# Shaping a minibinder against VacJ

The starting design is an 82-residue minibinder that rests its second and third helices against VacJ from Geobacteraceae.

Target sequence: MLNRGLVIVSPKEPFRQWLLSLPEPIDVSLEEINEDRSAYLITEFEDDKHRDRVLTKSFKMIFEDQLVNWWTRNEDWPKKRDLPTFKKWFDLQFHSIVEDLVNDDLVDE

Starting design: MTRAEAEALEVPSKSARLAARHDVEARIEKDGDILHLIFERDGERKEAVADIRDGPTVQDVKDYMFVPLRQFVIRLKKLERQ

Predicted complex (target, then binder):
């Protein structure tokens, strides 16, 4: 068992509306946006209170990663990127038990 | 980024993964200060450019490459529906 938690992040309708608002609109369905959801390793947590603290520390990085994967011009990103906005834009599925079934060390490129 | 960094630049793992999933050939062709980000499948082609004179970091270009690749994949899916 890894000493990490996991959050699976699924963009919701506000994210899709942002894609449509871009200078070069990206017209895709939520189904297409969510074909291969992103999973993020986060600090391990033991209960909901701990999980909420971990989310508070991590959500800005997750928000920015989601945005940059679709549009790299920061000037066109939503200006309001606080936690309540993040929770409106994304569905979050947390997992406290994460198993690594591969013998090799993790590598980040 | 420097010219040396540009010449050493490879397709980022994230972009290579998305490309492979959709059978897209993705490559970077270096032409002086211009990086040509090229995507091809089944006679369809898309190109984006990054000019290192604009001062991007290596990471800026890696992040940038993923976007036109995703747009190309979206275009391919629309063609498959026709």
């Amino acid at each position: 068992m890894l000493n990490r938690g996991l959050v699976i992040v699924s963009p919701k309708e506000p994210f899709r509306q942002w894609l449509l608002s871009l200078p070069e609109p990206i017209d895709v369905s939520l189904e297409e946006i969510n074909e291969d959801r992103s999973a993020y390793l986060i600090t391990e947590f033991e209960d909901d209170k701990h999980r909420d603290r971990v989310l508070t520390k991590s959500f800005k990085m997750i928000f920015e990663d989601q945005l940059v994967n679709w549009w790299t011009r920061n000037e066109d990103w939503p200006k309001k990127r606080d936690l309540p906005t993040f929770k409106k834009w994304f569905d979050l599925q947390f997992h406290s038990i994460v198993e690594d079934l591969v013998n090799d060390d993790l590598v980040d490129e | 980024m420097t010219r040396a960094e540009a010449e050493a630049l490879e397709v980022p793992s994230k972009s290579a993964r998305l490309a492979a999933r959709h059978d897209v050939e993705a490559r970077i062709e270096k032409d002086g200060d211009i990086l040509h980000l090229i995507f091809e499948r089944d006679g369809e082609r898309k190109e984006a450019v990054a000019d290192i004179r604009d001062g991007p970091t290596v990471q800026d270009v890696k992040d940038y490459m993923f976007v036109p690749l995703r747009q190309f994949v979206i275009r391919l899916k629309k063609l498959e529906r026709q």

All structures and binding outcomes here come from computational prediction, not measurement.

On binder helix 2, Ser13 hydrogen-bonds to target Glu109, Lys14 pairs with target Asp65 and hydrogen-bonds to Asn69, and Arg21 forms a salt bridge with target Asp36. On binder helix 3, Asp63, Phe66, Val67 and Arg70 cover the target stretch from Val68 to Trp71, and Ile74 leans on target Val28. Farther along, binder Lys77 and Arg81 pair with target Glu35 and Glu32, respectively.

## The polar contacts of both helices

Problem: What does K14R+D63N do to the starting design?

Solution: Predicted binding is essentially unchanged. Binder Arg14 keeps the lysine's charge and its links to target Asp65 and Asn69, while Asn63 lies against target Val68 as the aspartate does. The starting design remains the running best.

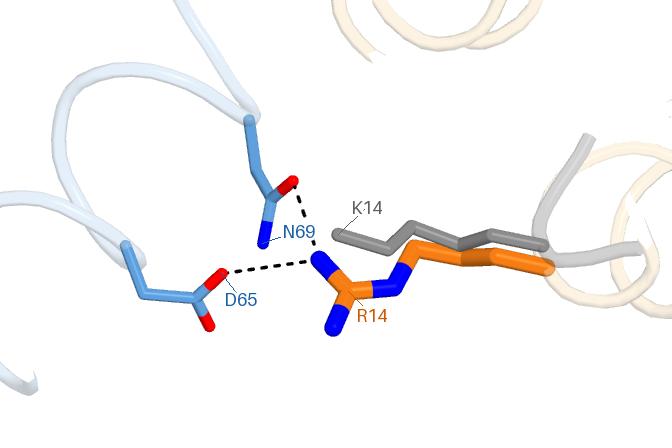
K14R is shown with the old side chain in gray, the new one in orange, and target Asp65 and Asn69 in blue. Here and below, any dashes link polar atoms that lie close in one sampled model; only those that persist from model to model count as bonds in the text.

Problem: How does R21K+R70L+R81H, which replaces three arginines, fare?

Solution: Predicted binding is greatly reduced, and the mutant has no reliable placement. The original arginines meet target Asp36, Trp70 and Glu32, respectively. Lysine has less reach, leucine no charge and histidine usually none, so any of them may suit this acidic surface poorly.

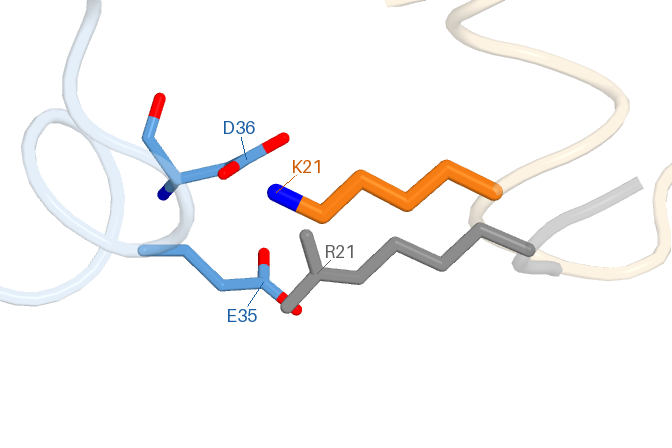
R21K is shown with target Glu35 and Asp36.

Problem: What follows from S13H+K14Q on helix 2?

Solution: The pair reduces predicted binding and leaves the pose uncertain. Glutamine cannot reproduce the salt bridge to target Asp65, and histidine may be too bulky for the serine's place beside target Glu109.

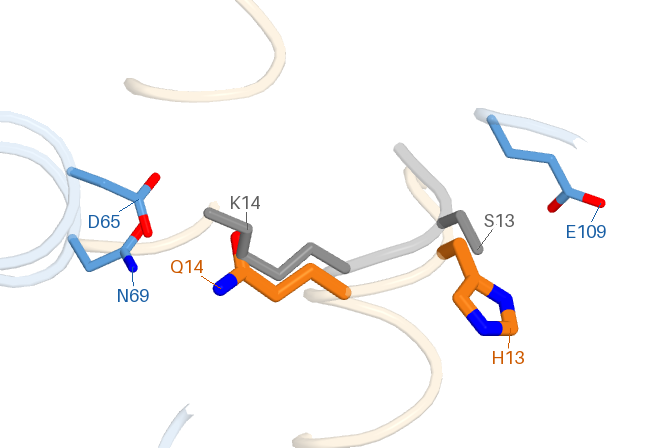
S13H+K14Q appears with target Asp65, Asn69 and Glu109.

## The middle of helix 3 and its surroundings

Problem: What happens when P12Y+R70Y puts tyrosines in a loop and in helix 3?

Solution: Predicted binding is sharply reduced, with no dependable pose. Binder Pro12 has no lasting target contact, whereas Arg70 lies against target Trp70. Losing an arginine beside an aromatic ring is a plausible cost, though removing proline could also loosen the loop.

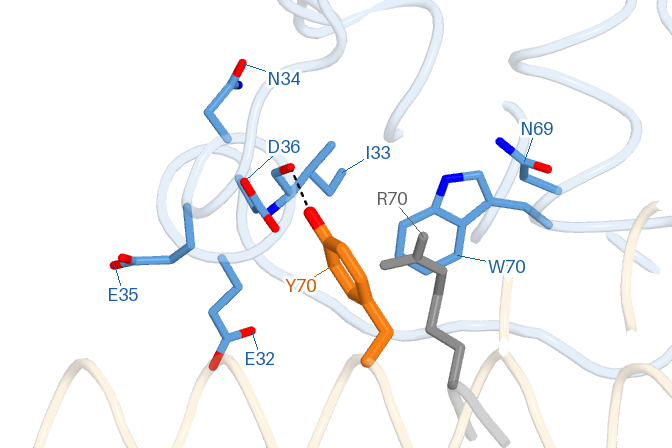
R70Y is drawn with target Glu32 through Asp36, Asn69 and Trp70.

Problem: How does the mutant S13V+D63L+I74M compare?

Solution: Its predicted binding is much reduced, and its contacts cannot be trusted. Valine lacks the hydroxyl that serine offers target Glu109. The other mutations alter the side chains facing target Val68 and Val28, so the cause cannot be singled out.

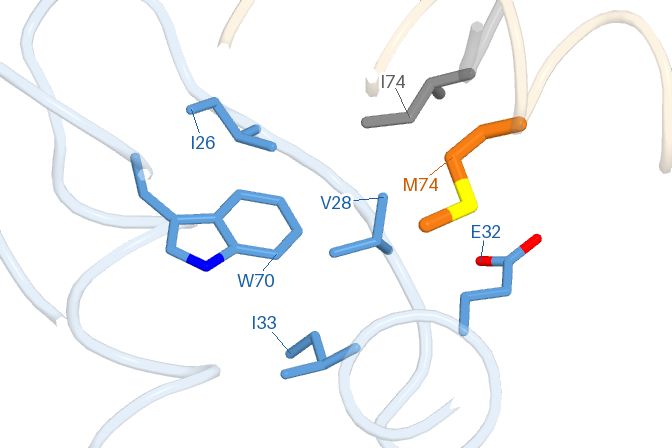
I74M is shown among target Ile26, Val28, Glu32, Ile33 and Trp70.

Problem: What is the effect of P12I+R70G?

Solution: Predicted binding is greatly reduced, and no convincing pose emerges. Glycine leaves no side chain to cover target Trp70 and tends to destabilize helices. Binder Pro12 again changes alongside Arg70, so their effects remain entangled.

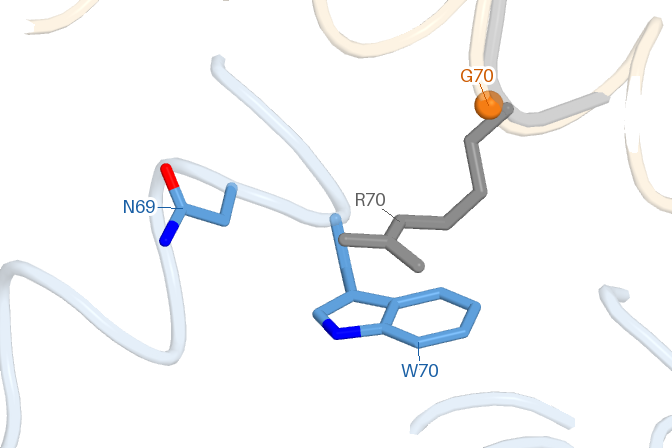
R70G is shown with target Asn69 and Trp70, with the mutant laid onto the earlier design's pose.

Problem: Where does S13N+Q71H+R81Y lead?

Solution: It leads to strongly reduced predicted binding and an unsettled pose. Binder Gln71 only grazes target Glu24 and Trp71, but Ser13 and Arg81 have definite partners in target Glu109 and Glu32. Tyrosine cannot keep the latter salt bridge, which may account for part of the loss.

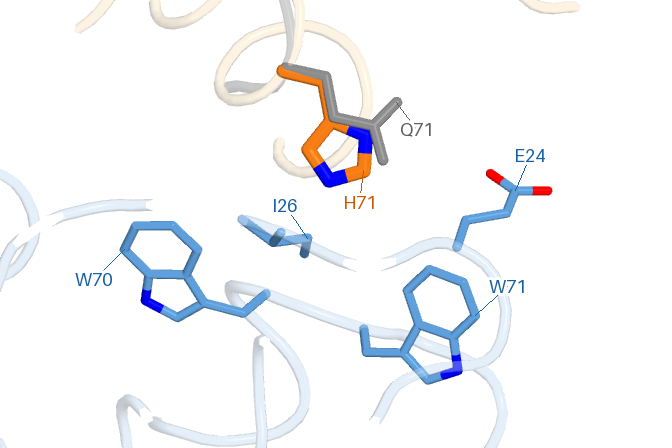
Q71H appears with target Glu24, Ile26, Trp70 and Trp71.

Problem: How does the binder respond to R21S+I74M?

Solution: Predicted binding is reduced by a wide margin, and the placement is unreliable. Serine gives up the salt bridge to target Asp36, while flexible methionine may fit target Val28 less well than branched isoleucine. The starting design is still the running best.

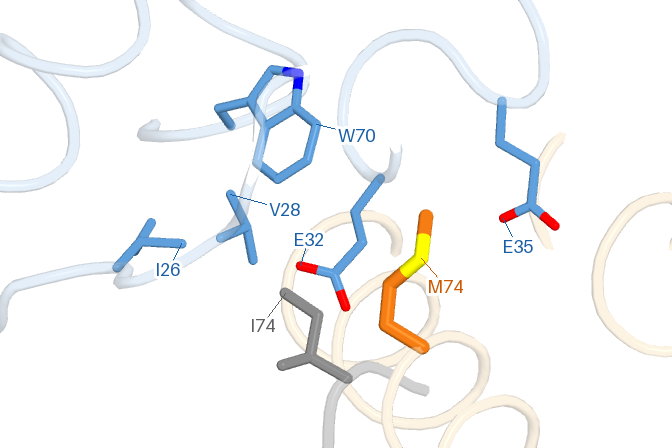
I74M is drawn with target Ile26, Val28, Glu32, Glu35 and Trp70.

## The rim of the interface and the scaffold behind it

Problem: What comes of K46R+P68Q, in strand 3 and helix 3?

Solution: Predicted binding is greatly improved, and this mutant becomes the running best. Neither position has a steady target contact before or after. Elsewhere, binder Val67 gains packing against target Asn69 and Thr72, and Lys77 adds a salt bridge to target Glu32. Proline interrupts a helix's backbone hydrogen bonds, so its removal may let helix 3 sit better, although the two mutations are not tested separately.

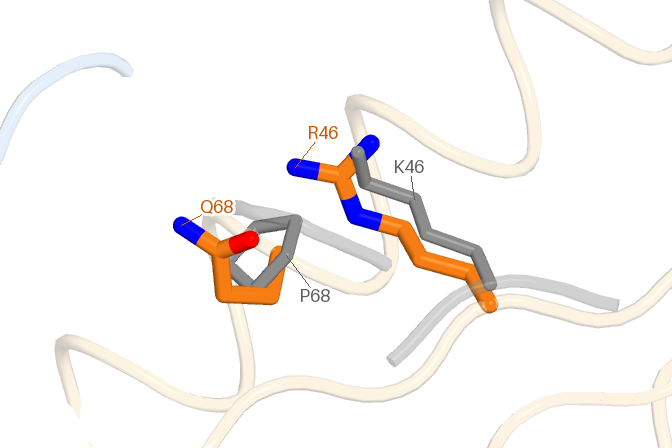
K46R+P68Q is shown with no target residue near enough to draw.

Problem: What does S13A+K14E+Y64L do to this new running best?

Solution: It reduces predicted binding severely. Binder Ala13 loses the hydrogen bond to target Glu109, and Glu14 gives up target Asp65 and Asn69, merely brushing Thr72. Position 64 trades a faint touch on target Thr72 for packing against Glu24. Binder Ile74 also reaches target Trp70, but Lys77 loses target Glu32. The added packing apparently cannot make up for the missing polar contacts.

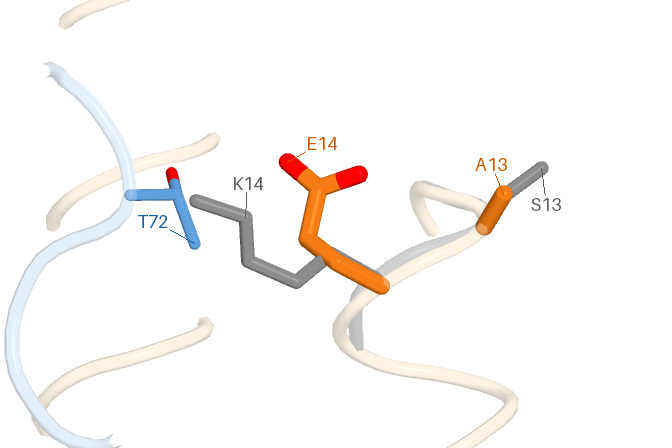
S13A+K14E is shown with target Thr72, with the old binder laid onto the new pose.

Problem: How does A4E+E25D, in helix 1 and strand 1, turn out?

Solution: Predicted binding is about unchanged, and the mutant is not carried forward. Neither position engages the target in either form. Binder Ser13 gains a backbone hydrogen bond with target Glu109 while Lys77 loses its bridge to target Glu32, shifts that may offset each other.

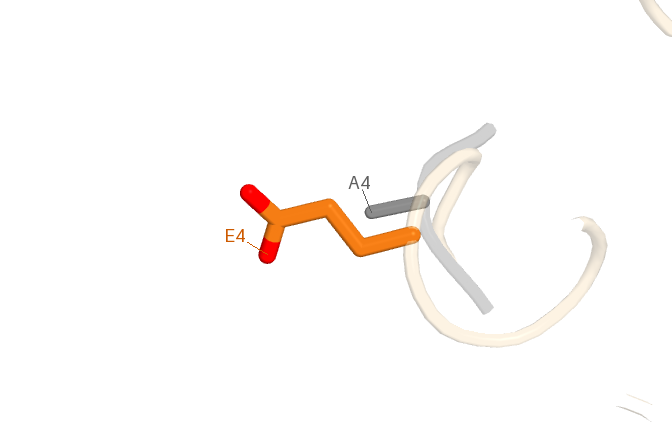
A4E is shown with no target residue within drawing range.

Problem: What about L18F+E25D+E80D, spread over helix 2, strand 1 and helix 3?

Solution: Predicted binding is improved, and these mutations join K46R+P68Q in the running best. None of the three positions holds a target contact before or after, so the contacts do not explain the gain.

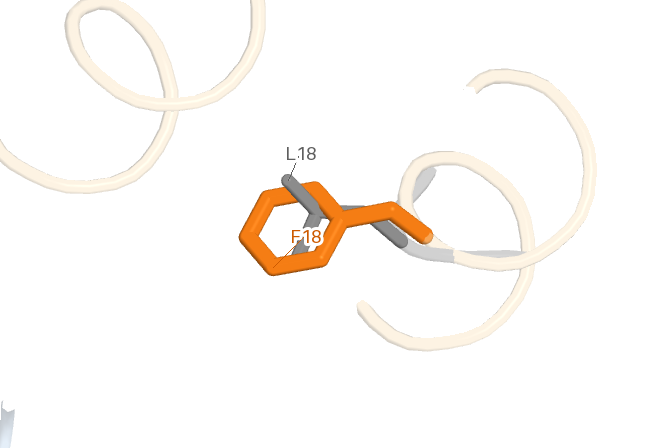
L18F is shown with no target residue close enough to include.

## The side chains facing the acidic patch and Trp70

Problem: What results from Q71G+K77E+K78H on helix 3?

Solution: Predicted binding is greatly reduced. Binder Lys77 bridges target Glu32 and Glu35, whereas Glu77 puts a negative charge near Glu32 and is probably repelled. Gly71 loses light contacts with target Glu24, Ile26 and Trp71, and His78 loses a faint one with target Asp27. Binder Val67 also comes away from target Trp71, so the charge reversal need not be the whole cause.

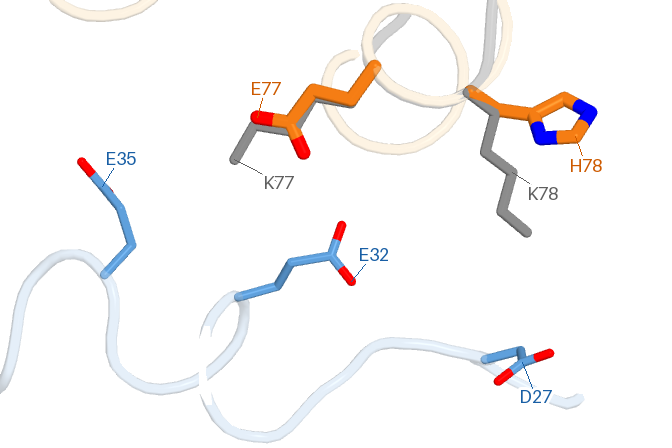
K77E+K78H appears with target Asp27, Glu32 and Glu35.

Problem: How does K14D+R21N on helix 2 compare with the running best?

Solution: This mutant shows reduced predicted binding. In the running best, binder Lys14 hydrogen-bonds to target Asn69 and Arg21 pairs with target Asp36. Neither replacement keeps a steady contact, suggesting that these positions need length and positive charge.

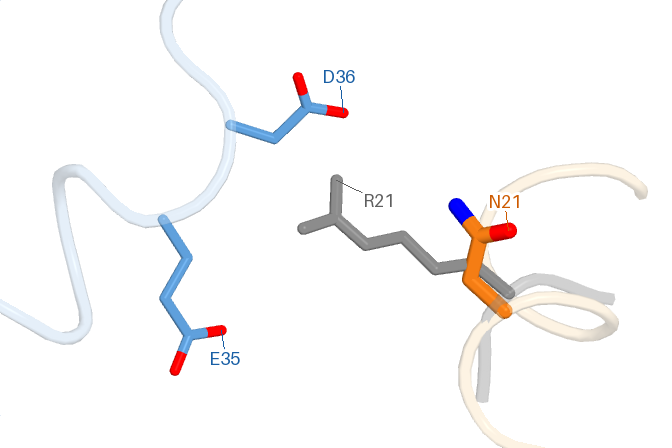
R21N is drawn with target Glu35 and Asp36.

Problem: What happens with F66L+R70N+K77V, all on helix 3?

Solution: Predicted binding is heavily reduced, with no trustworthy pose. In the running best, binder Phe66 rests on target Asn69, and Arg70 hydrogen-bonds to that residue's backbone while lying against target Trp70. The smaller replacements may not span those gaps, and valine cannot form the salt bridges to target Glu32 and Glu35.

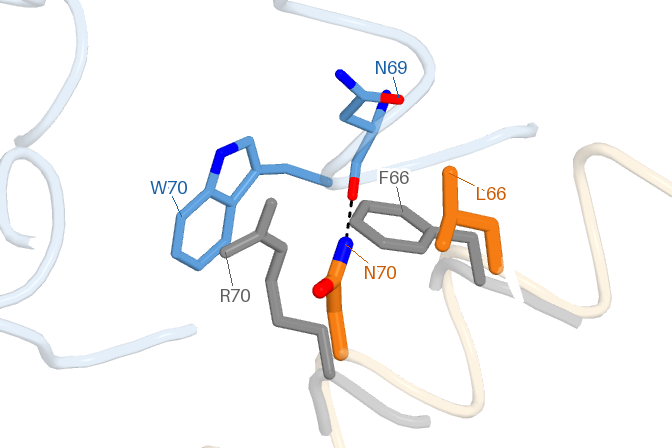
F66L+R70N is shown with target Asn69 and Trp70.

Problem: What is the result when R21Y+R70F exchanges arginines for aromatic rings?

Solution: The exchange greatly reduces predicted binding and leaves the placement in doubt. Tyrosine cannot form a salt bridge with target Asp36, and the phenylalanine ring offers no hydrogen bond to the backbone of target Asn69. Bulk alone seems a poor substitute for arginine.

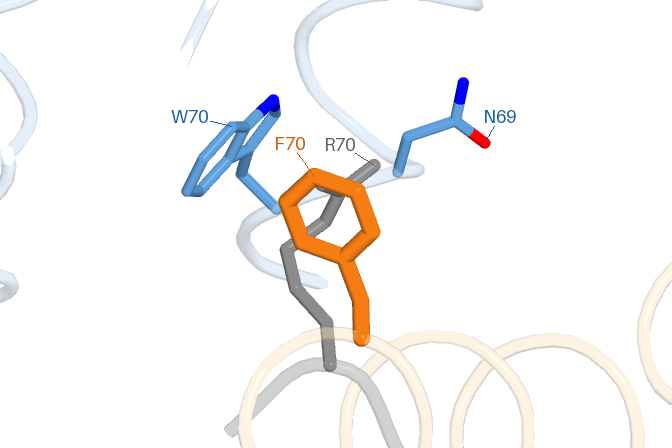
R70F appears with target Asn69 and Trp70.

## The interface as a whole

The best design overall carries L18F+E25D+K46R+P68Q+E80D. Its predicted binding is greatly improved over the start, and its interface is modelled with confidence.

Final design: MTRAEAEALEVPSKSARFAARHDVDARIEKDGDILHLIFERDGERREAVADIRDGPTVQDVKDYMFVQLRQFVIRLKKLDRQ

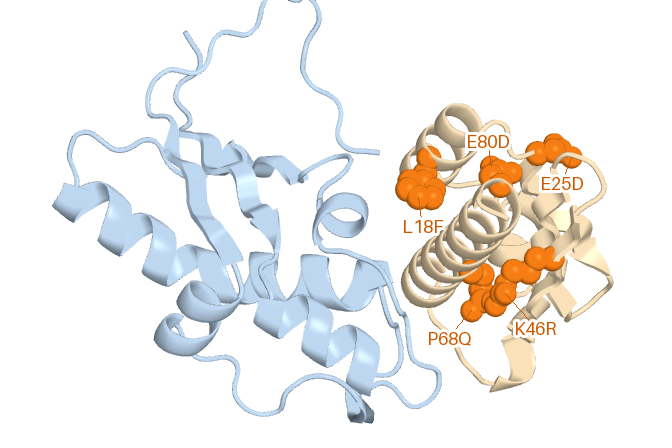
The final complex shows the target in pale blue and the binder in pale orange, with side chains that differ from the start as orange spheres.

The predictions favor a binder that surrounds a nonpolar center with long, positively charged side chains. At the center, binder Val67 sits against target Asn69 through Thr72, flanked by Phe66 on target Asn69 and Ile74 on target Val28. Binder Arg70 supplies both packing and a hydrogen bond, and every mutant that replaces it has much lower predicted binding, though it never changes alone.

Around that center, the favored pairings are binder Arg21 with target Asp36, Lys77 with target Glu32 and Glu35, and Arg81 with target Glu32. A small, polar Ser13 suits target Glu109. Binder position 14 appears to accept lysine or arginine, and position 63 aspartate or asparagine.

The predictions argue against removing or reversing these positive charges, or trading polar contacts for hydrophobic bulk. They favor keeping the contact residues and adjusting the positions behind them, possibly including the removal of proline from the helix that carries most of the interface.